The binder covers a patch of cobalt-precorrin 5A hydrolase from Phyllobacteriaceae made up of a short β-strand, the helical stretch that follows it, and parts of neighbouring helices and loops. The binder is a nanobody, and each chain is numbered sequentially, without an antibody numbering scheme. Nothing here has been tested at the bench: all structures and all changes in binding are computed predictions.

The target sequence is: MIVAGIGCRRGVSSEQVLAAVESALEPYGLSPELLSGLATAKQKAGEKAIIEAGHALRLPVFLVDGPALQMVSLRSMTKSAASMAATGSPSVSETAALAATGQRSRLLGPRTIHGPVTCAIAVDGDTP

The starting nanobody is: ELQLVESGGGLVQAGGSLTVSCAASGFTIRDHDMGWSRQAPGKERELVAAIFPDGVINYADTVKGRFTISRDNAKNTLYLQMNSLKPEDTAMYYCAAVVRERTGLIIPLSQYWGQGTQVTVSG

This is the structural model for those sequences.
Amino acid sequence: MIVAGIGCRRGVSSEQVLAAVESALEPYGLSPELLSGLATAKQKAGEKAIIEAGHALRLPVFLVDGPALQMVSLRSMTKSAASMAATGSPSVSETAALAATGQRSRLLGPRTIHGPVTCAIAVDGDTP
Amino acid sequence: ELQLVESGGGLVQAGGSLTVSCAASGFTIRDHDMGWSRQAPGKERELVAAIFPDGVINYADTVKGRFTISRDNAKNTLYLQMNSLKPEDTAMYYCAAVVRERTGLIIPLSQYWGQGTQVTVSG
């Protein structure tokens, strides 16, 4: 299971989300069709861009509430003051990816920043 | 039908030890991310310890070396052993689980809590 976690500012477009996902996957030689889903904070459910990006990729979107993000926060590689203030989580993209991937999840690397969008890639322990 | 019931809280002297426990029903703790959070008066809730299905454990820096999270999968019970307690550890302690709900292409992941158990450390 491979999940892309998404953090963003308000008013981003689905094209910006898709570009950020592709940019995050590129260093690992992965393509979007290998993803099992997108993930983001539940507070981002009002950002249509993330839902639309999920539709464009034909992927489920995991909506992770603040306490669930905090559960995995000690495993994050990046700390953001804005994310801590908004969610109590050091990185929405990293912690959403970890929470949604679930069992034995690990980050492939720290979040990437692509314009107004951040993206992190998590894999489970059963991913070849 | 999902329930988490914390117990074992109480009053303890500084430097003392206490174990709190969390009995779970309606789901198997082995298969879920489990944790302990605490909230002191006037402070935000903070995660103190987490245990994952594969057995990986994380601790907050403020409790590392003093607190031990464990689970008994046969009893479906989560524990937090607290040693070398300080007045700053005074808080309501909550057991937590992350629950994944399948509802089509939008999948909520929500944390579920018990009522909490009060731990008070007197100096």

Each new design carries one replacement and is compared with the working design, the best one up to that point. Initially that is the starting nanobody, which cannot be placed on the target with any confidence.

Asp33Gly, in the binder's CDR1, is predicted to weaken binding. It removes a carboxylate and loosens the backbone, but neither version has a reliable position on the target, so the loss cannot be assigned to a contact.

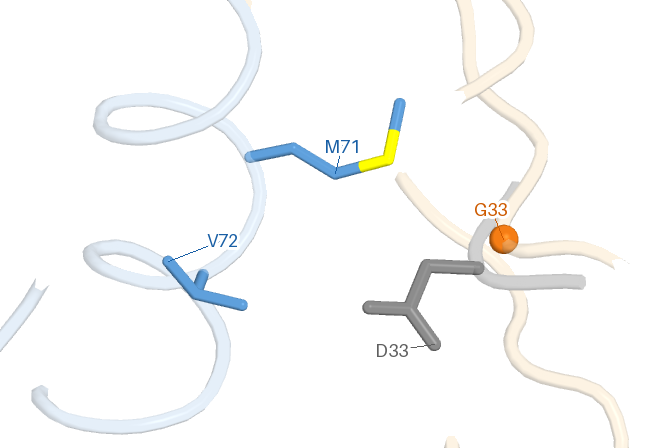
Asp33Gly, with the old side chain in gray, the new one in orange, and target residues Met71 and Val72 in blue. Here and below, any dashes link polar atoms that lie close in one sampled model; the discussion ignores those that don't recur across predictions.

With Gly35Phe, also in CDR1, predicted affinity falls. An aromatic ring needs much more room than glycine, though the docking remains too uncertain to say whether crowding is the cause.

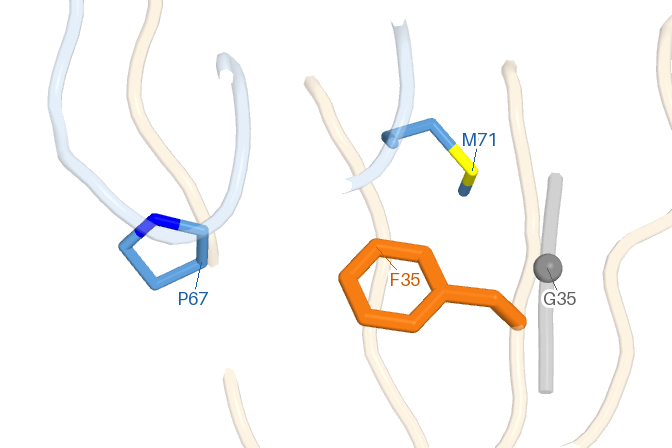
Gly35Phe, shown with target Pro67 and Met71.

In CDR3, Leu109Trp reduces predicted binding. The side chain stays hydrophobic while becoming larger and more rigid, and again there is no trustworthy interface to interpret.

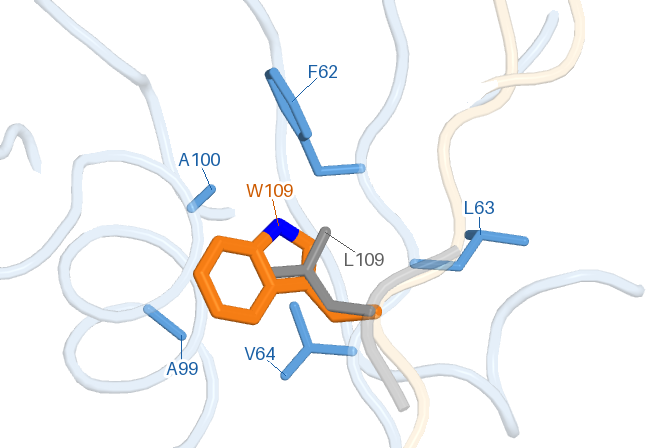
Leu109Trp, with target Phe62, Leu63, Val64, Ala99 and Ala100.

The Leu109Glu design is expected to be a weaker binder, and its placement is also unresolved. Leucine thus ranks above both a bulkier residue and a charged one, which suggests a preference for a moderately sized hydrophobic side chain.

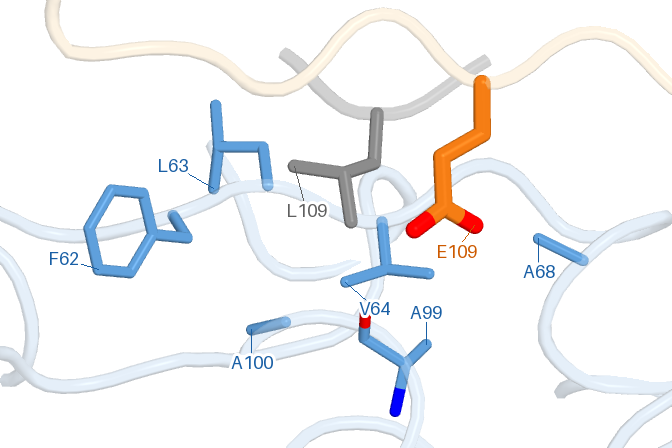
Leu109Glu, with target residues including Phe62, Val64, Ala68 and Ala99.

Asp54Asn, in CDR2, lowers predicted affinity. Asparagine keeps roughly the shape of aspartate without its negative charge, so the charge may be useful, although no partner can be identified in so uncertain a complex. The starting nanobody remains the working design.

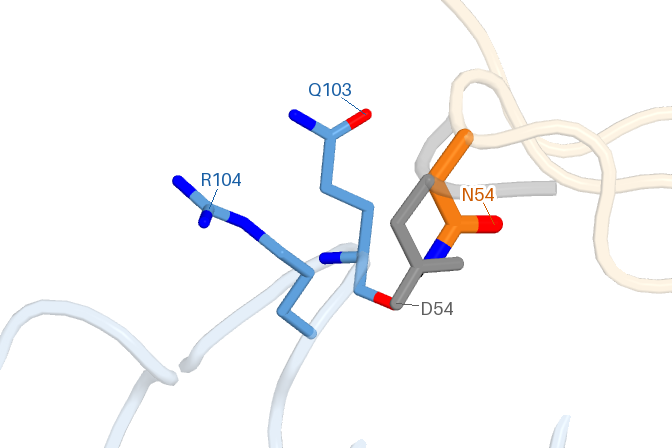
Asp54Asn, shown with target Gln103 and Arg104.

With Pro108Thr, in CDR3, predicted binding is greatly improved, and this becomes the working design. The nanobody now has a well-defined position, with Thr108 resting against target Lys42. Next door, the backbone of binder Ile107 hydrogen-bonds to the backbone of target Val61 and Leu63, and binder Leu105 makes a similar bond with Val61. In effect, CDR3 lies along the target's strand as an added strand of the sheet. Proline's ring restricts the backbone and suits regular strands poorly, so removing it probably lets this segment take the shape needed for pairing.

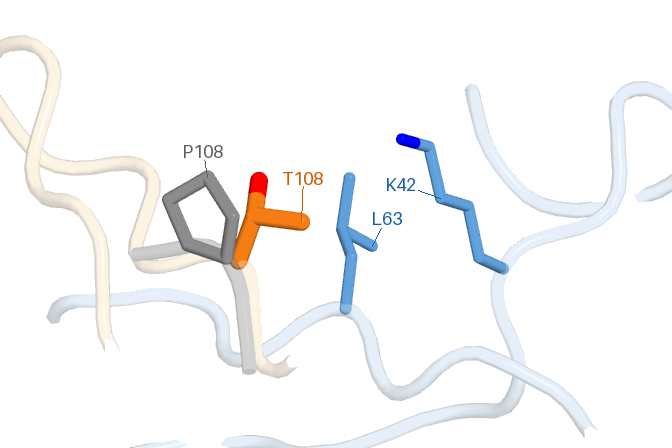
Pro108Thr, with target Lys42 and Leu63.

Val98Glu, near the start of CDR3, is predicted to weaken binding. Valine sits against Ala68 and Met71 on the target helix, whereas glutamate leaves both and only grazes target Ala99. Binder Trp113 gains a contact with target Pro67, but binder Gln111 loses its hydrogen bond to that residue's backbone. The likely cost is trading a good nonpolar fit for a carboxylate with no charged partner, and valine is kept.

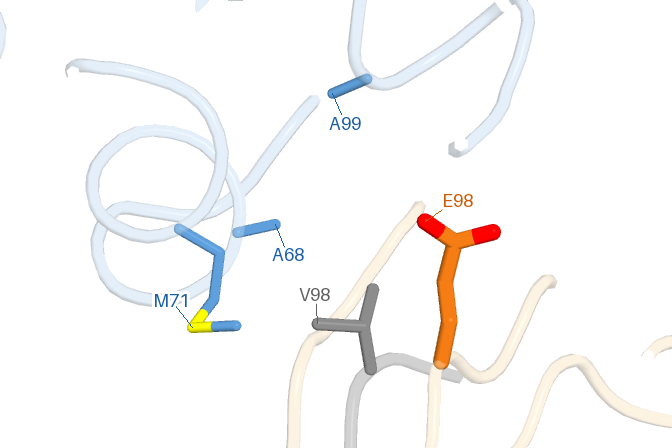
Val98Glu, with target Ala68, Met71 and Ala99.

At the other end of CDR3, Gln111Ile leaves predicted binding essentially unchanged. Both residues touch target Pro67 and hydrogen-bond through their backbone to target Asp65. Isoleucine gives up glutamine's hydrogen bond to the Pro67 backbone and adds nonpolar contact with target Ala68 and Met71, while binder Asp54 loses its contact with target Gln103. The gains and losses may simply cancel, and the working design retains glutamine.

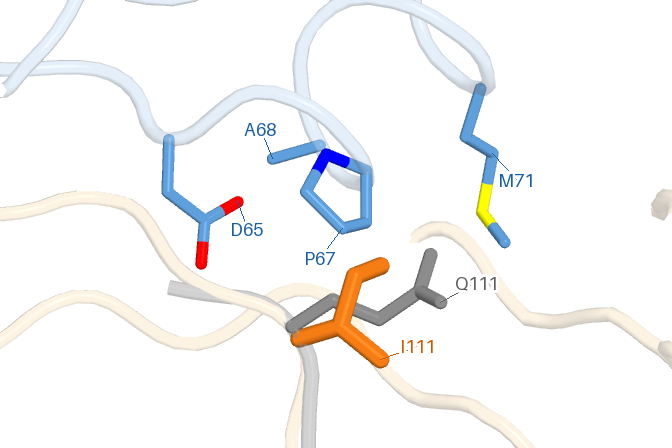
Gln111Ile, shown with target Asp65, Pro67, Ala68 and Met71.

Predicted affinity holds steady with Ile106Leu. This CDR3 isoleucine lies against target Ile51 and Leu63, and leucine keeps only the Ile51 contact, while binder Leu47 in the framework picks up target Gln70. The site seems to accept either branching pattern in an aliphatic residue of this size. Ile106 stays.

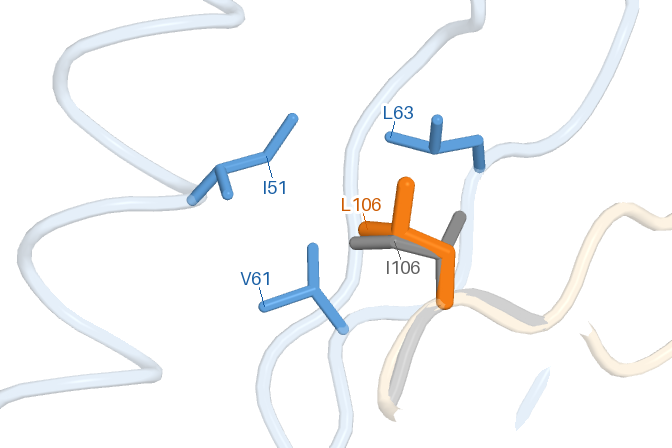
Ile106Leu, with target Ile51, Val61 and Leu63.

For Ile107Glu, predicted binding is weaker. Glutamate preserves the backbone hydrogen bonds to target Val61 and Leu63 and still lies against target Phe62, so the contacts alone do not explain the result. Plausibly a carboxylate is a poorer neighbour for the aromatic ring, and the β-branched isoleucine also favors an extended backbone more.

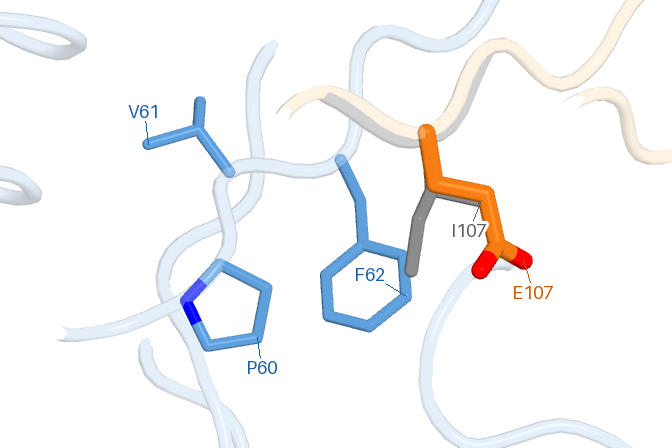
Ile107Glu, with target Pro60, Val61 and Phe62.

Leu105Arg makes no appreciable difference to predicted binding. Leucine's contact with target Pro60 is exchanged for contact with target Arg58, including a hydrogen bond to its backbone, and binder Trp113 comes against target Pro67. These additions may be offset by bringing two positive charges close together. The backbone pairing with target Val61 survives, and the replacement is not carried forward.

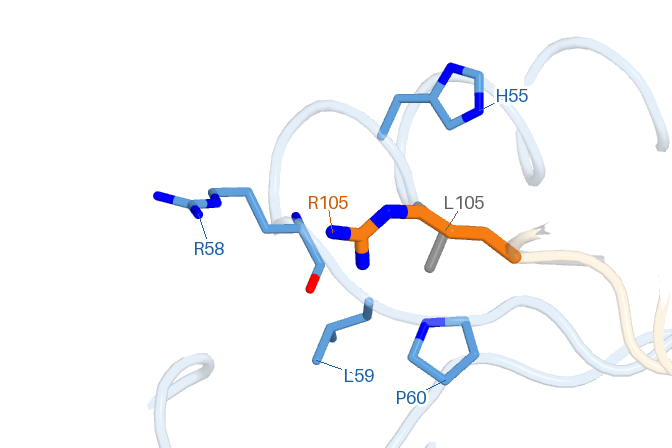
Leu105Arg, shown with target His55, Arg58, Leu59 and Pro60.

The Thr108Ser design is expected to bind about as well as the working design. Without threonine's methyl group, the residue only brushes target Lys42 and Leu63, and binder Asp54 slips away from target Gln103. That so little follows from loosening the Lys42 contact supports the idea that the earlier gain comes mainly from removing proline. Threonine is retained.

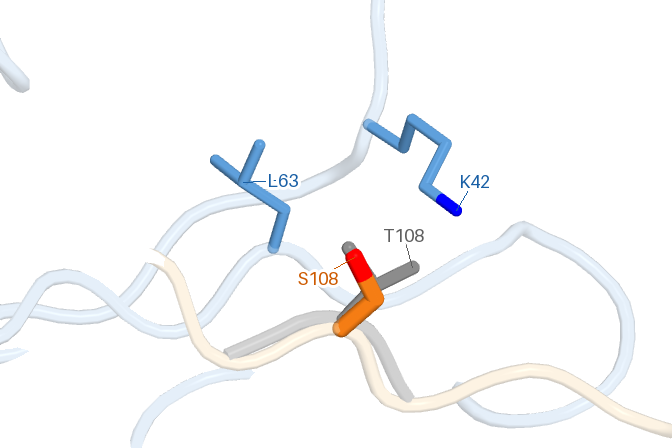
Thr108Ser, with target Lys42 and Leu63.

With Gln111Arg, predicted affinity falls sharply. Arginine keeps the backbone hydrogen bond to target Asp65 and the contact with target Pro67, but its side chain bonds to target Gln70 instead of the Pro67 backbone. Binder Asp54 also loses touch with target Gln103. Isoleucine at this position incurs both losses without penalty, so they hardly account for so large a drop. A long, positively charged side chain may be difficult to accommodate at the start of the target helix, but the contacts do not establish that.

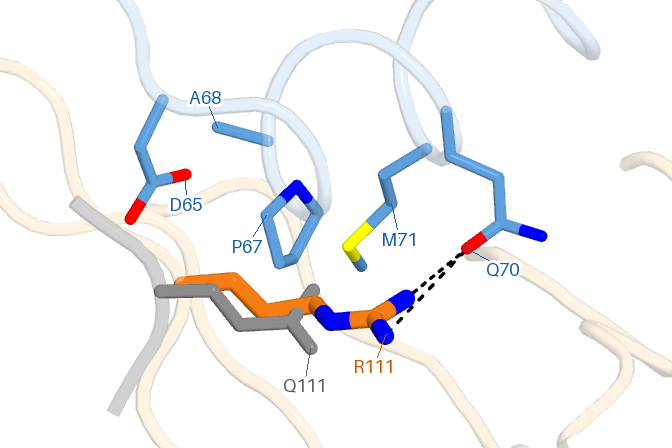
Gln111Arg, with target Asp65, Pro67, Ala68, Gln70 and Met71.

Predicted binding is about the same after Leu105Val, so leucine stays. The shorter side chain no longer reaches target Pro60, and the contact between binder Asp54 and target Gln103 is lost, but the backbone bond with target Val61 persists. Since leucine, arginine and valine all make that bond and rank alike, this position probably contributes mostly through its main chain.

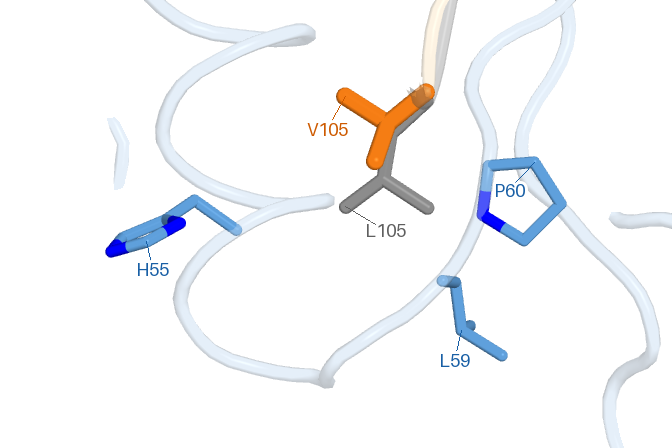
Leu105Val, shown with target His55, Leu59 and Pro60.

Asn58Gly, in the binder's CDR2, is predicted to strengthen binding and joins the working design. Asparagine lies against target Leu74 and hydrogen-bonds to target Thr78, while glycine makes only a glancing contact with Leu74. The gains appear nearby, where binder Leu47 meets target Gln70, binder Ala50 meets target Met71, and binder Phe52 meets target Val72. Removing the side chain seems to let this face of the nanobody settle more closely on the helix, which may be worth more than the lost hydrogen bond.

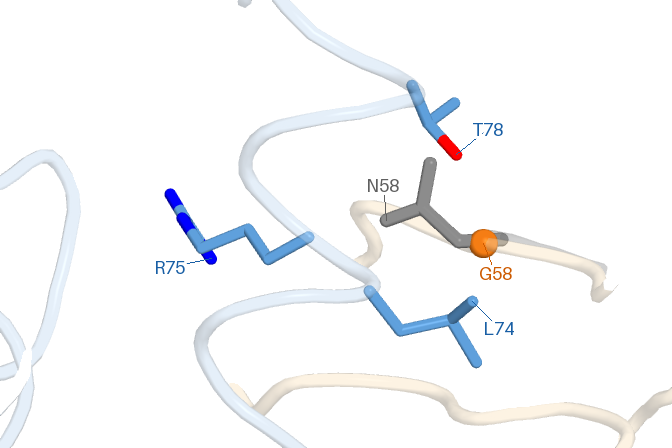
Asn58Gly, with target Leu74, Arg75 and Thr78.

The Ile107Pro design is expected to be a much weaker binder. Proline still touches target Phe62 and keeps the backbone bond with target Leu63, but it has no amide hydrogen to donate, and the bond with target Val61 disappears. Binder Leu105 loses both its own bond to Val61 and its contact with target Pro60, and binder Arg100 loses its bond to the backbone of target Ala99. New contacts from binder Thr108 to target Leu63 and from binder Leu109 to target Ala100 do not compensate. It looks as though one end of the paired strand has come undone.

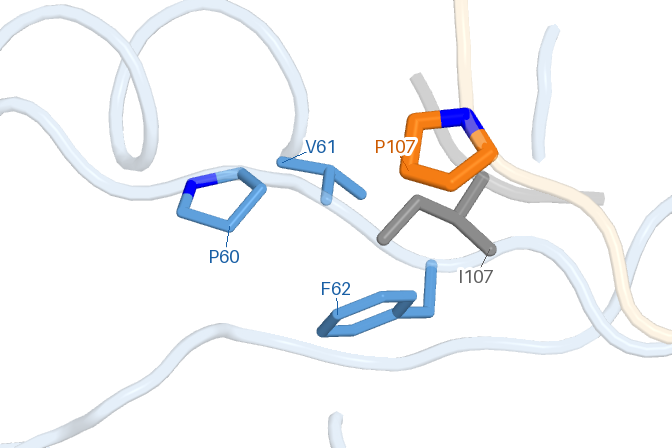
Ile107Pro, with target Pro60, Val61 and Phe62.

The best design overall carries Pro108Thr and Asn58Gly. Its interface is confidently modelled, and its predicted binding is far stronger than that of the starting nanobody.

Its sequence is: ELQLVESGGGLVQAGGSLTVSCAASGFTIRDHDMGWSRQAPGKERELVAAIFPDGVIGYADTVKGRFTISRDNAKNTLYLQMNSLKPEDTAMYYCAAVVRERTGLIITLSQYWGQGTQVTVSG

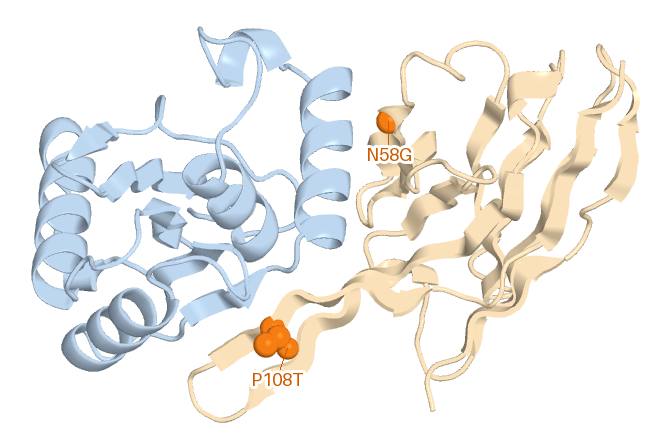
The whole final complex, with the target in pale blue, the binder in pale orange, and the replacements Pro108Thr and Asn58Gly marked as orange spheres.

What the predictions favor above all is a CDR3 that can pair with the target's exposed strand. Binder positions 105, 107 and 109 supply the backbone hydrogen bonds to target Val61, Leu63 and Asp65, and proline is strongly disfavored at both 107 and 108. Threonine or serine serves at 108, and 105 accepts leucine, valine or arginine. The other side chains in this segment are best kept aliphatic: isoleucine or leucine at 106 against target Ile51, isoleucine at 107 against target Phe62, and leucine at 109 among target Phe62, Val64 and Ala99. Glutamate is disfavored at 107, as are glutamate and tryptophan at 109, though those last two comparisons come from designs without a reliable placement.

On the target helix, the predictions favor close, largely nonpolar packing around Met71, supplied by binder Leu47, Ala50, Phe52 and Val98, with binder Trp113 on target Pro67. Valine is preferred to glutamate at binder position 98 and glycine to asparagine at 58, while 111 takes glutamine or isoleucine but fares badly with arginine. Polar contacts complete the modelled interface: binder Arg100 bonds to the backbone of target Ala99 and Ala100, and binder Asp54 forms a salt bridge with target Arg75, which may be why aspartate ranks above asparagine there. The favored binder therefore keeps that negative charge, avoids new charges on the hydrophobic contacts, and leaves its CDR3 backbone free to join the sheet.